# Changing an antibody Fv against a Roadblock/LAMTOR2 protein

The target is a Roadblock/LAMTOR2 domain-containing protein from Actinomycetes.

Target sequence: MSDTSPPHPLTEILTSLRDRVMGVSESVLSTADGLLVVADTDSSHAESVAALAAATLGVGRRMADQAGVGALREVVARCGSGHVIVMAVGDRALLTVMGDDGLDLAALQRESPATVERLSRALAADVAR

Starting binder, numbered sequentially along its heavy (H:) and light (L:) chains: VH: QVQLVQSGAEVKKPGASVKVSCKAFGYFLKKYKIHWVRQAPGQGLEWVGWINPKSGETNYAQKFQGRVTMTRDTSISTAYMELSRLRSDDTAVYYCARSANRQNILNIWGQGTMVTVSS VL: DIQMTQSPSSVSASVGDRVTIACRASESIGHKLNWYQQRPGKAPQLLIYAADVVKSGVPSRFSGSGSGTDFTLTINSLQPEDFATYYCQQDYSSPVTFGGGTKLEIK

Backbone model:
Amino acid sequence: MSDTSPPHPLTEILTSLRDRVMGVSESVLSTADGLLVVADTDSSHAESVAALAAATLGVGRRMADQAGVGALREVVARCGSGHVIVMAVGDRALLTVMGDDGLDLAALQRESPATVERLSRALAADVAR
Amino acid sequence: QVQLVQSGAEVKKPGASVKVSCKAFGYFLKKYKIHWVRQAPGQGLEWVGWINPKSGETNYAQKFQGRVTMTRDTSISTAYMELSRLRSDDTAVYYCARSANRQNILNIWGQGTMVTVSS
Amino acid sequence: DIQMTQSPSSVSASVGDRVTIACRASESIGHKLNWYQQRPGKAPQLLIYAADVVKSGVPSRFSGSGSGTDFTLTINSLQPEDFATYYCQQDYSSPVTFGGGTKLEIK
Repeated sequence: MSDTSPPHPLTEILTSLRDRVMGVSESVLSTADGLLVVADTDSSHAESVAALAAATLGVGRRMADQAGVGALREVVARCGSGHVIVMAVGDRALLTVMGDDGLDLAALQRESPATVERLSRALAADVAR
Repeated sequence: QVQLVQSGAEVKKPGASVKVSCKAFGYFLKKYKIHWVRQAPGQGLEWVGWINPKSGETNYAQKFQGRVTMTRDTSISTAYMELSRLRSDDTAVYYCARSANRQNILNIWGQGTMVTVSS
Repeated sequence: DIQMTQSPSSVSASVGDRVTIACRASESIGHKLNWYQQRPGKAPQLLIYAADVVKSGVPSRFSGSGSGTDFTLTINSLQPEDFATYYCQQDYSSPVTFGGGTKLEIK
């Protein structure tokens, strides 16, 4: 048995978010440069989401700078049948959450800080190895 | 407004079949699983199964295996449950309910369809 | 199959009381436990999902707790509209299974 790897900690964090928030359909962890790290996806192309998330956060940061309203924390796209939320994870990573029309947005907002913190810790531990 | 509307009450004789419909409004049927749950008079909730309308995949409770068929027609946003070889203890209200594809949280319910099986 | 055991089967209480309803899973389901309220003649309605997340629009007197195998629904300061039957349901695996229900009646 050469392949008995435990689940990647980052993947488990993404699936835990989906388990705890109704209507979270998919999520993607990526770098600020648009490179995929891990994904919890069903129908989305995770690499495309990673690239689009980087662009979305980059444009959002420039708008926040222009408006003088401080560091960007997240971008929320409210859509006809769901939401797309792009959140900063530390300095160099992003979490994109895709929610369907049943998304419990209040629950997502309550869970996001803990999820981002868990991802930040797991990314820091991964780099130290 | 996301809503599930079911077909009307049915009265059947033992040995017959019944087909209950569940029409989805306000969303695309193929994006979500449809569960079927029944409730005999004075009794609790009993899960019958689910269908994934995108793939057509089904999952039935073992009790109903071989007697239940779940189908859908995405062109008219409608899911169906057919139960065959009916017997008196199949008398129940049959509900459809929606969940996200990778969750089993039954957030949206149909109004229920009474199916009565009597001689 | 995961069996869900709900207790008590019925409870009699007065407006203003605190009521607790228990639900036990035959094996660990983590936090994947949902609670439903059913008024007579109506379809069930989701109250709580993921053991302790109260659905938007549900009064704050409703709360859920527990993980693993043991779960509790609590209603603080019972109101007249809370008289209904309550069901737990595991969200962990197929087949989906429900508890037997708890009927809440007014004294």

All structures, and all verdicts on how a change affects binding, come from computation rather than measurement.

## H:Arg98Ser/H:Arg102His

What happens when serine and histidine replace two CDR-H3 arginines?

The modelled interaction gets much weaker. H:Ser98 loses the salt bridge to target Asp101, and H:His102 loses the one to target Asp40, only grazing its surroundings. These acidic sites probably favor long, positive side chains.

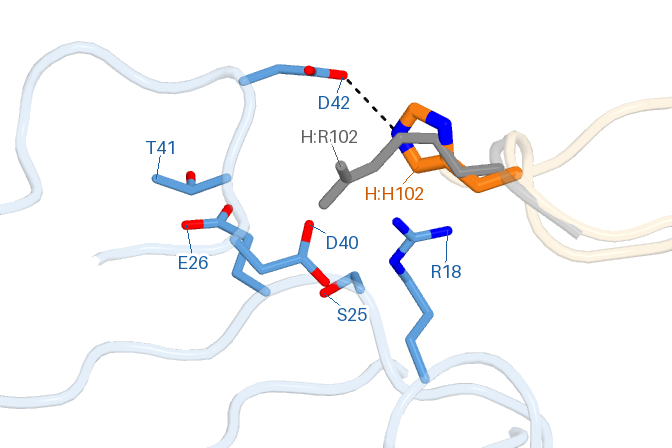
H:Arg102His near target Arg18, Asp40 and Asp42, with the old side chain gray, the new orange and target residues blue. Dashes in these pictures mark polar contacts in a single prediction; the description keeps to bonds found in a majority of the models.

## H:Tyr32Thr/H:Arg98Asn/H:Arg102Trp/H:Gln103Tyr

How does a mix of smaller polar residues and new aromatic rings fare?

This design is predicted to diminish binding sharply. The original residues hold target Asp101, Asp40 and nearby backbone through salt bridges and hydrogen bonds. The new complex cannot be modelled reliably, so its contacts are unknown.

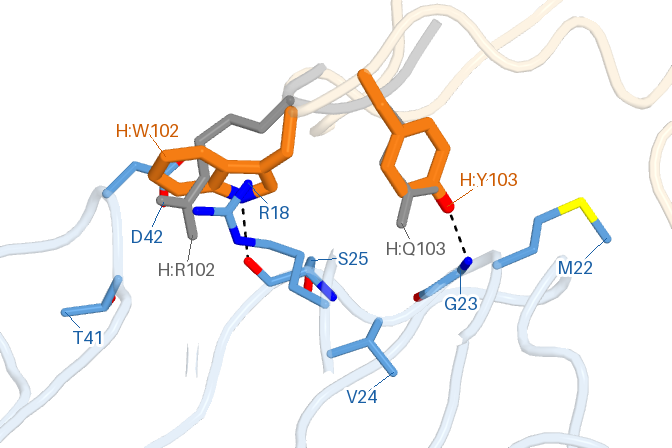
H:Arg102Trp/H:Gln103Tyr with target Arg18, Met22 and Asp42.

## H:Arg102Lys/H:Ile105Leu

What do two conservative changes do?

They are expected to hurt. H:Lys102 keeps the salt bridge to target Asp40, and H:Leu105 still rests against target Met22. However, hydrogen bonds to the target's backbone at Val21, Ser25 and Asp40 disappear, as do those from H:Tyr32 to target Asp101. Charge alone may not replace arginine's branched, hydrogen-bonding tip.

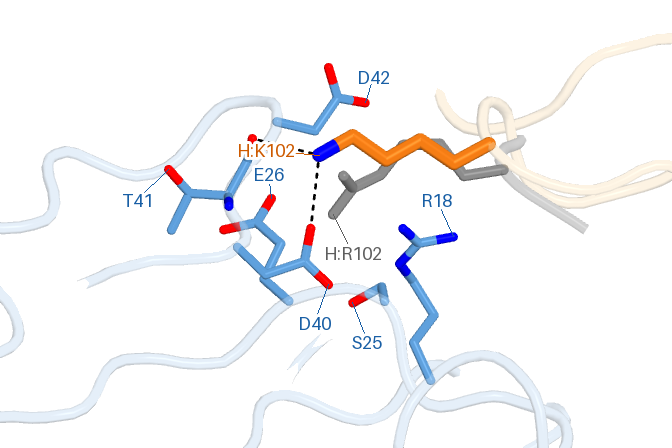
H:Arg102Lys with target Ser25, Asp40 and Thr41.

## H:Tyr32His/H:Arg102Tyr/H:Ile105Leu/L:Asp52Tyr

What if that leucine comes with a histidine and two new tyrosines?

The modelled interface deteriorates severely. No dependable structure emerges to explain why, though removing the arginine that pairs with target Asp40 plausibly contributes.

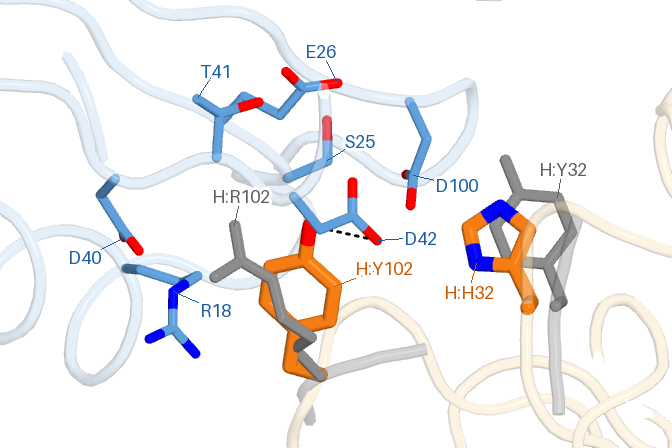
H:Arg102Tyr/H:Tyr32His with target Arg18, Asp40 and Asp100.

## L:His31Ile/L:Lys55Leu

How do hydrophobic residues suit these light-chain positions?

The pair is predicted to strengthen binding, and this design becomes the parent sequence. L:Ile31 packs against target Arg20, to which histidine made a hydrogen bond. L:Leu55 brushes target Met22 where lysine had no lasting contact, although L:Leu46 loses its packing there. Methionine and arginine's hydrocarbon stem may both suit nonpolar neighbors.

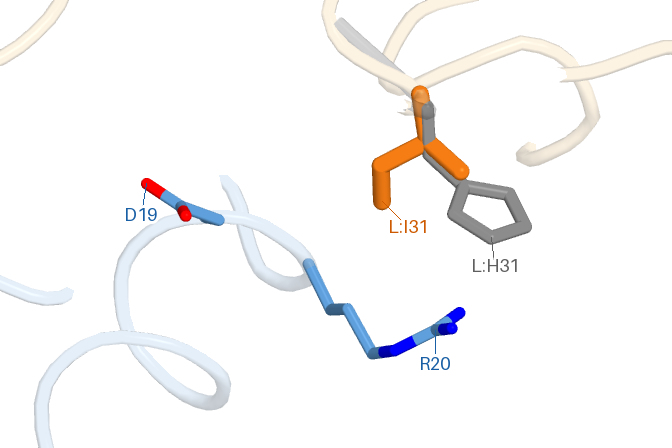
L:His31Ile with target Asp19 and Arg20.

## H:Lys31Asn/H:Tyr32Phe

What follows from removing a charge and a hydroxyl in CDR-H1?

The modelled interface improves, and both changes are kept. H:Phe32 gives up tyrosine's hydrogen bonds to target Asp101 but still lies against it and Asp100, suggesting that the ring matters more than the hydroxyl. H:Asn31, like lysine, only skims target Ser81, while H:Gln103 gains packing with target Met22.

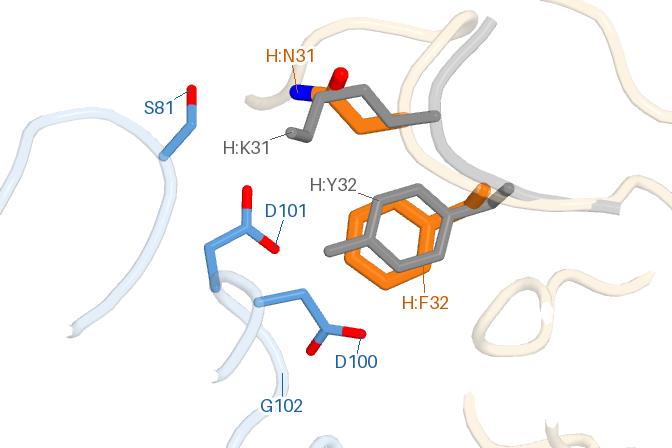
H:Lys31Asn/H:Tyr32Phe with target Ser81, Asp100 and Asp101.

## H:Phe28Thr/H:Ala100Pro/H:Asn107Ser/L:Asp91Gly

What comes of a proline and three smaller residues?

Together they are predicted to boost binding, and all enter the parent sequence. The contacts explain little. H:Thr28 stays marginal at target Ser81, H:Ser107 retains packing with target Met22, and position L:91 still has no stable contact. H:Pro100 lightly meets target Met22 and Gly23 as well as Asp100. Proline might steady the loop, but no single change can be credited.

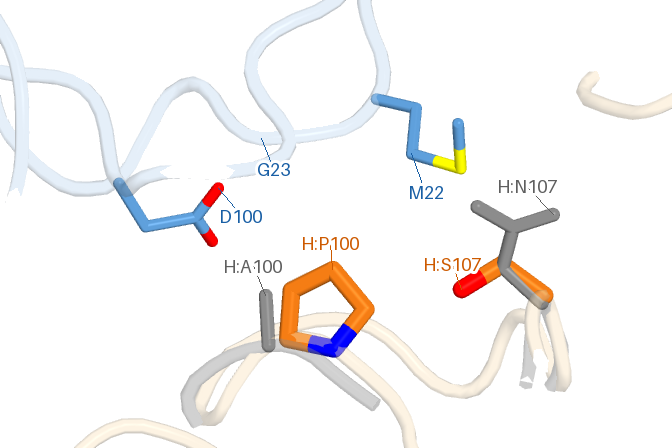
H:Ala100Pro/H:Asn107Ser with target Met22, Gly23 and Asp100.

## H:Pro100Asn/H:Gln103Val

How does CDR-H3 respond to asparagine and valine?

Predicted binding weakens greatly. H:Asn100 gains a hydrogen bond to target Asp100, but H:Val103 cannot reproduce glutamine's bonds to the backbone of target Arg18, Val21 and Gly23, and it loses the Met22 packing. Those losses probably outweigh the gain.

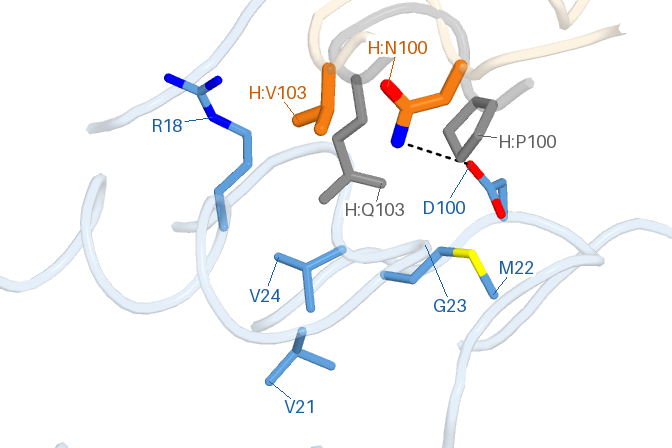
H:Pro100Asn/H:Gln103Val with target Arg18, Val21, Gly23 and Asp100.

## H:Pro100Arg/L:Lys32Tyr

What if the heavy chain gains a positive charge and the light chain loses one?

This is expected to hurt badly. H:Arg100 forms a salt bridge with target Asp100, while L:Tyr32 trades the one with target Asp19 for a hydrogen bond. H:Phe32 loses packing with target Asp100, and H:Gln103 loses its bonds to target Val21 and Gly23. Replacing proline with a bulky residue may unsettle its neighbors.

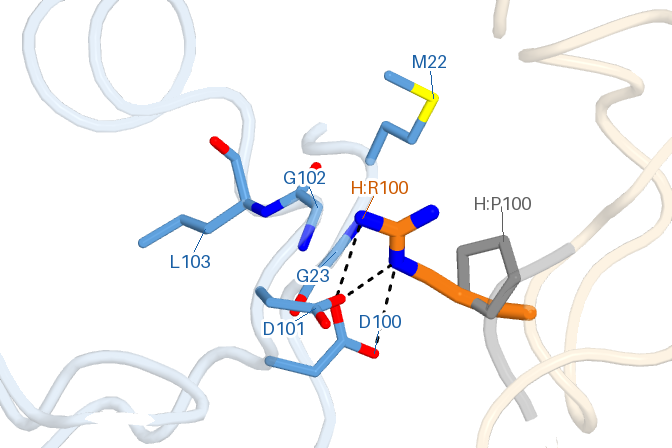
H:Pro100Arg with target Gly23 and Asp100.

## H:Arg102Asp/L:Val53Met

What does a charge reversal do alongside a longer CDR-L2 side chain?

The modelled interaction gets weaker. H:Asp102 pairs with target Arg18, but abandons target Asp40 and sits near Asp42, which probably repels it. L:Met53 packs against target Arg20, Ala107 and Glu111, whereas valine made only faint contacts, yet this apparently does not compensate.

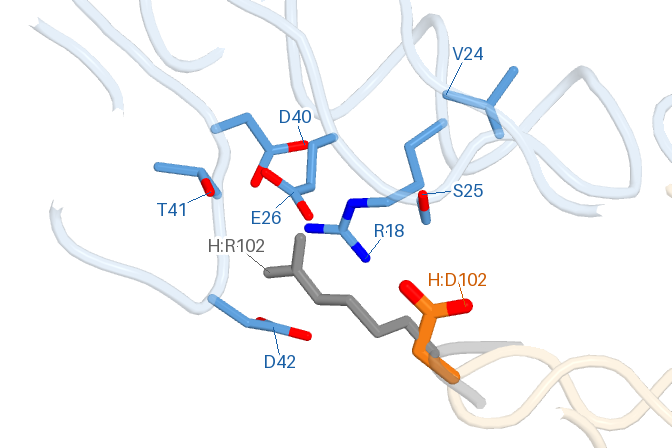
H:Arg102Asp with target Arg18, Asp40 and Asp42.

## H:Ser107Asp/L:Ala50Asp

How does an extra aspartate in each chain fare?

The modelled interface deteriorates markedly. H:Asp107 still packs against target Met22, but L:Asp50 loosens alanine's contact with target Arg20, and L:Lys32 loses its salt bridge to target Asp19. Negative charge may be unwelcome beside that acid or the nonpolar methionine.

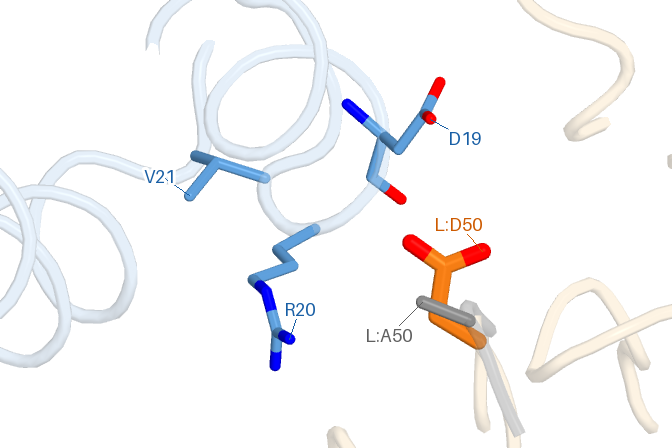
L:Ala50Asp with target Asp19, Arg20 and Val21.

## H:Asn31Gln/H:Ile105Leu

What about a longer amide paired with leucine?

Predicted binding is about the same, so the parent sequence stays. H:Gln31 gains packing and a hydrogen bond to the backbone at target Ser81. H:Leu105 maintains contact with target Met22, while H:Ser107 loses it. Leucine appears tolerable, which points toward H:Arg102Lys as the liability in their earlier pairing.

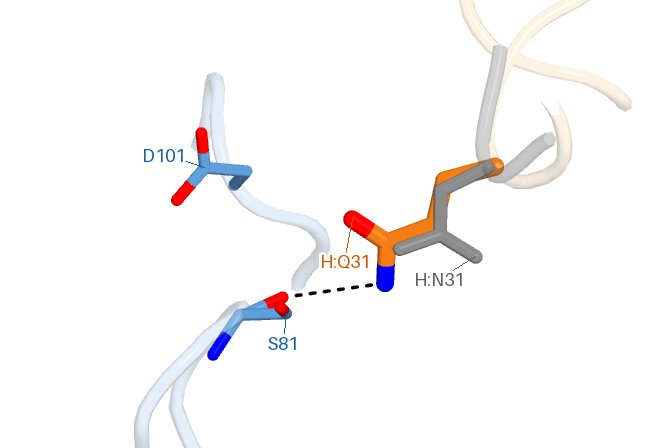
H:Asn31Gln with target Ser81 and Asp101.

## H:Arg102Asp/H:Gln103Ile/H:Ser107Val/L:Leu55Ile

What happens when the charge reversal accompanies three branched hydrophobic residues?

The design is predicted to weaken binding substantially. H:Asp102 and H:Ile103 disengage from the target, and L:Ile31 and L:Lys32 lose their hold on target Arg20 and Asp19. H:Val107 stays against target Met22, but new contacts elsewhere, including with target Gly102 and Arg110, seem unable to replace the polar anchors.

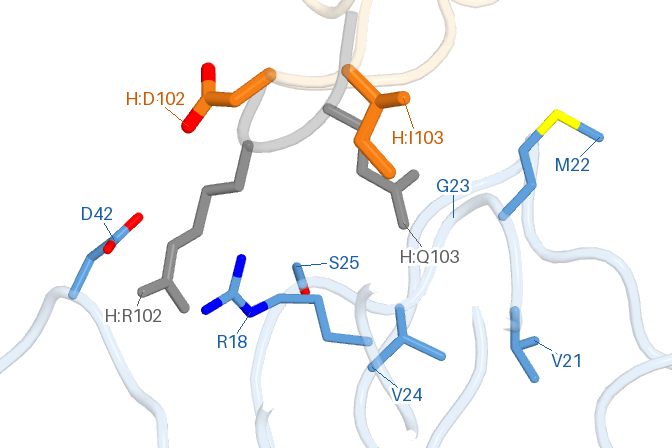
H:Arg102Asp/H:Gln103Ile with target Arg18, Gly23 and Asp42.

## H:Arg102Asn/L:Tyr49Thr

What results from shortening a loop arginine and a framework tyrosine?

The modelled interaction becomes far weaker. H:Asn102 retains only the hydrogen bond to the backbone of target Ser25. L:Thr49 loses tyrosine's packing with target Val21, Met22 and Asp104 and its hydrogen bonds there. Both replacements probably lack the necessary reach.

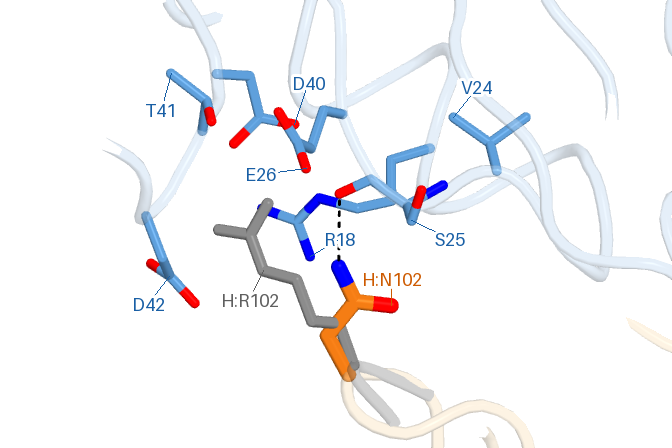
H:Arg102Asn with target Ser25 and Asp40.

## H:Asn101Leu/H:Ser107Asn

What if CDR-H3 gains a leucine and recovers an earlier asparagine?

The modelled interaction is essentially unchanged, and neither change is kept. Position H:101 makes no lasting target contact with either residue, and H:Asn107 meets target Met22 as serine does. Both positions appear to allow some variation.

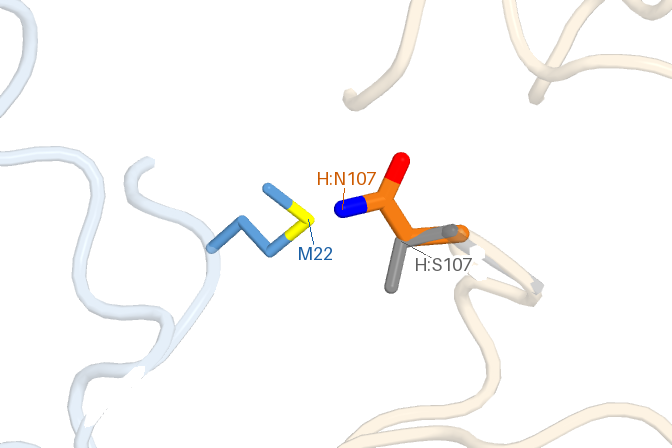
H:Ser107Asn with target Met22.

## The overall best design

Which design comes out ahead?

It combines H:Phe28Thr/H:Lys31Asn/H:Tyr32Phe/H:Ala100Pro/H:Asn107Ser with L:His31Ile/L:Lys55Leu/L:Asp91Gly. It is predicted to bind much more strongly than the starting binder, and its interface is modelled with confidence.

Final sequence: VH: QVQLVQSGAEVKKPGASVKVSCKAFGYTLKNFKIHWVRQAPGQGLEWVGWINPKSGETNYAQKFQGRVTMTRDTSISTAYMELSRLRSDDTAVYYCARSPNRQNILSIWGQGTMVTVSS VL: DIQMTQSPSSVSASVGDRVTIACRASESIGIKLNWYQQRPGKAPQLLIYAADVVLSGVPSRFSGSGSGTDFTLTINSLQPEDFATYYCQQGYSSPVTFGGGTKLEIK

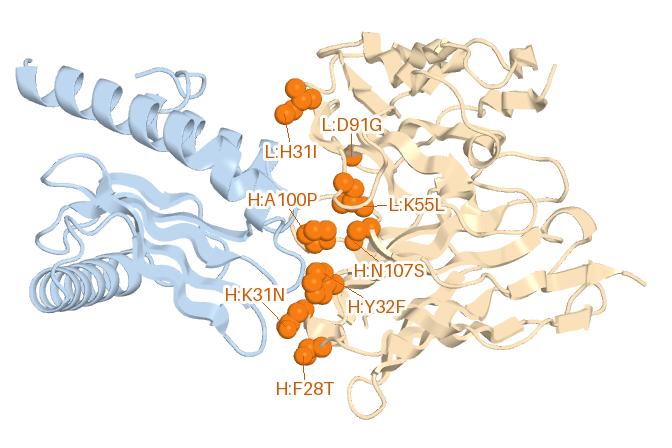
The final complex, with the target pale blue, the binder pale orange and side chains that differ from the start as orange spheres.

## What does this target want from a binder?

The predictions favor polar anchors in CDR-H3: H:Arg102 reaching target Asp40 and the Ser25 backbone, and H:Gln103 bonding to the backbone of target Arg18, Val21 and Gly23. In the light chain, they favor positive L:Lys32 opposite target Asp19 and aromatic L:Tyr49 across target Val21, Met22 and Asp104.

Around these, the models prefer uncharged packing. Target Met22 accepts isoleucine or leucine at H:105 and serine or asparagine at H:107. Target Arg20 suits nonpolar L:Ile31 and small L:Ala50, while target Asp100 and Asp101 accommodate the ring of H:Phe32.

The predictions argue against replacing H:Arg102, even with lysine, putting a hydrophobic residue at H:103, adding acids near target Asp19 and Met22, or trading H:Pro100 for a new polar contact. Because every design combines changes, these preferences for individual positions remain inferences.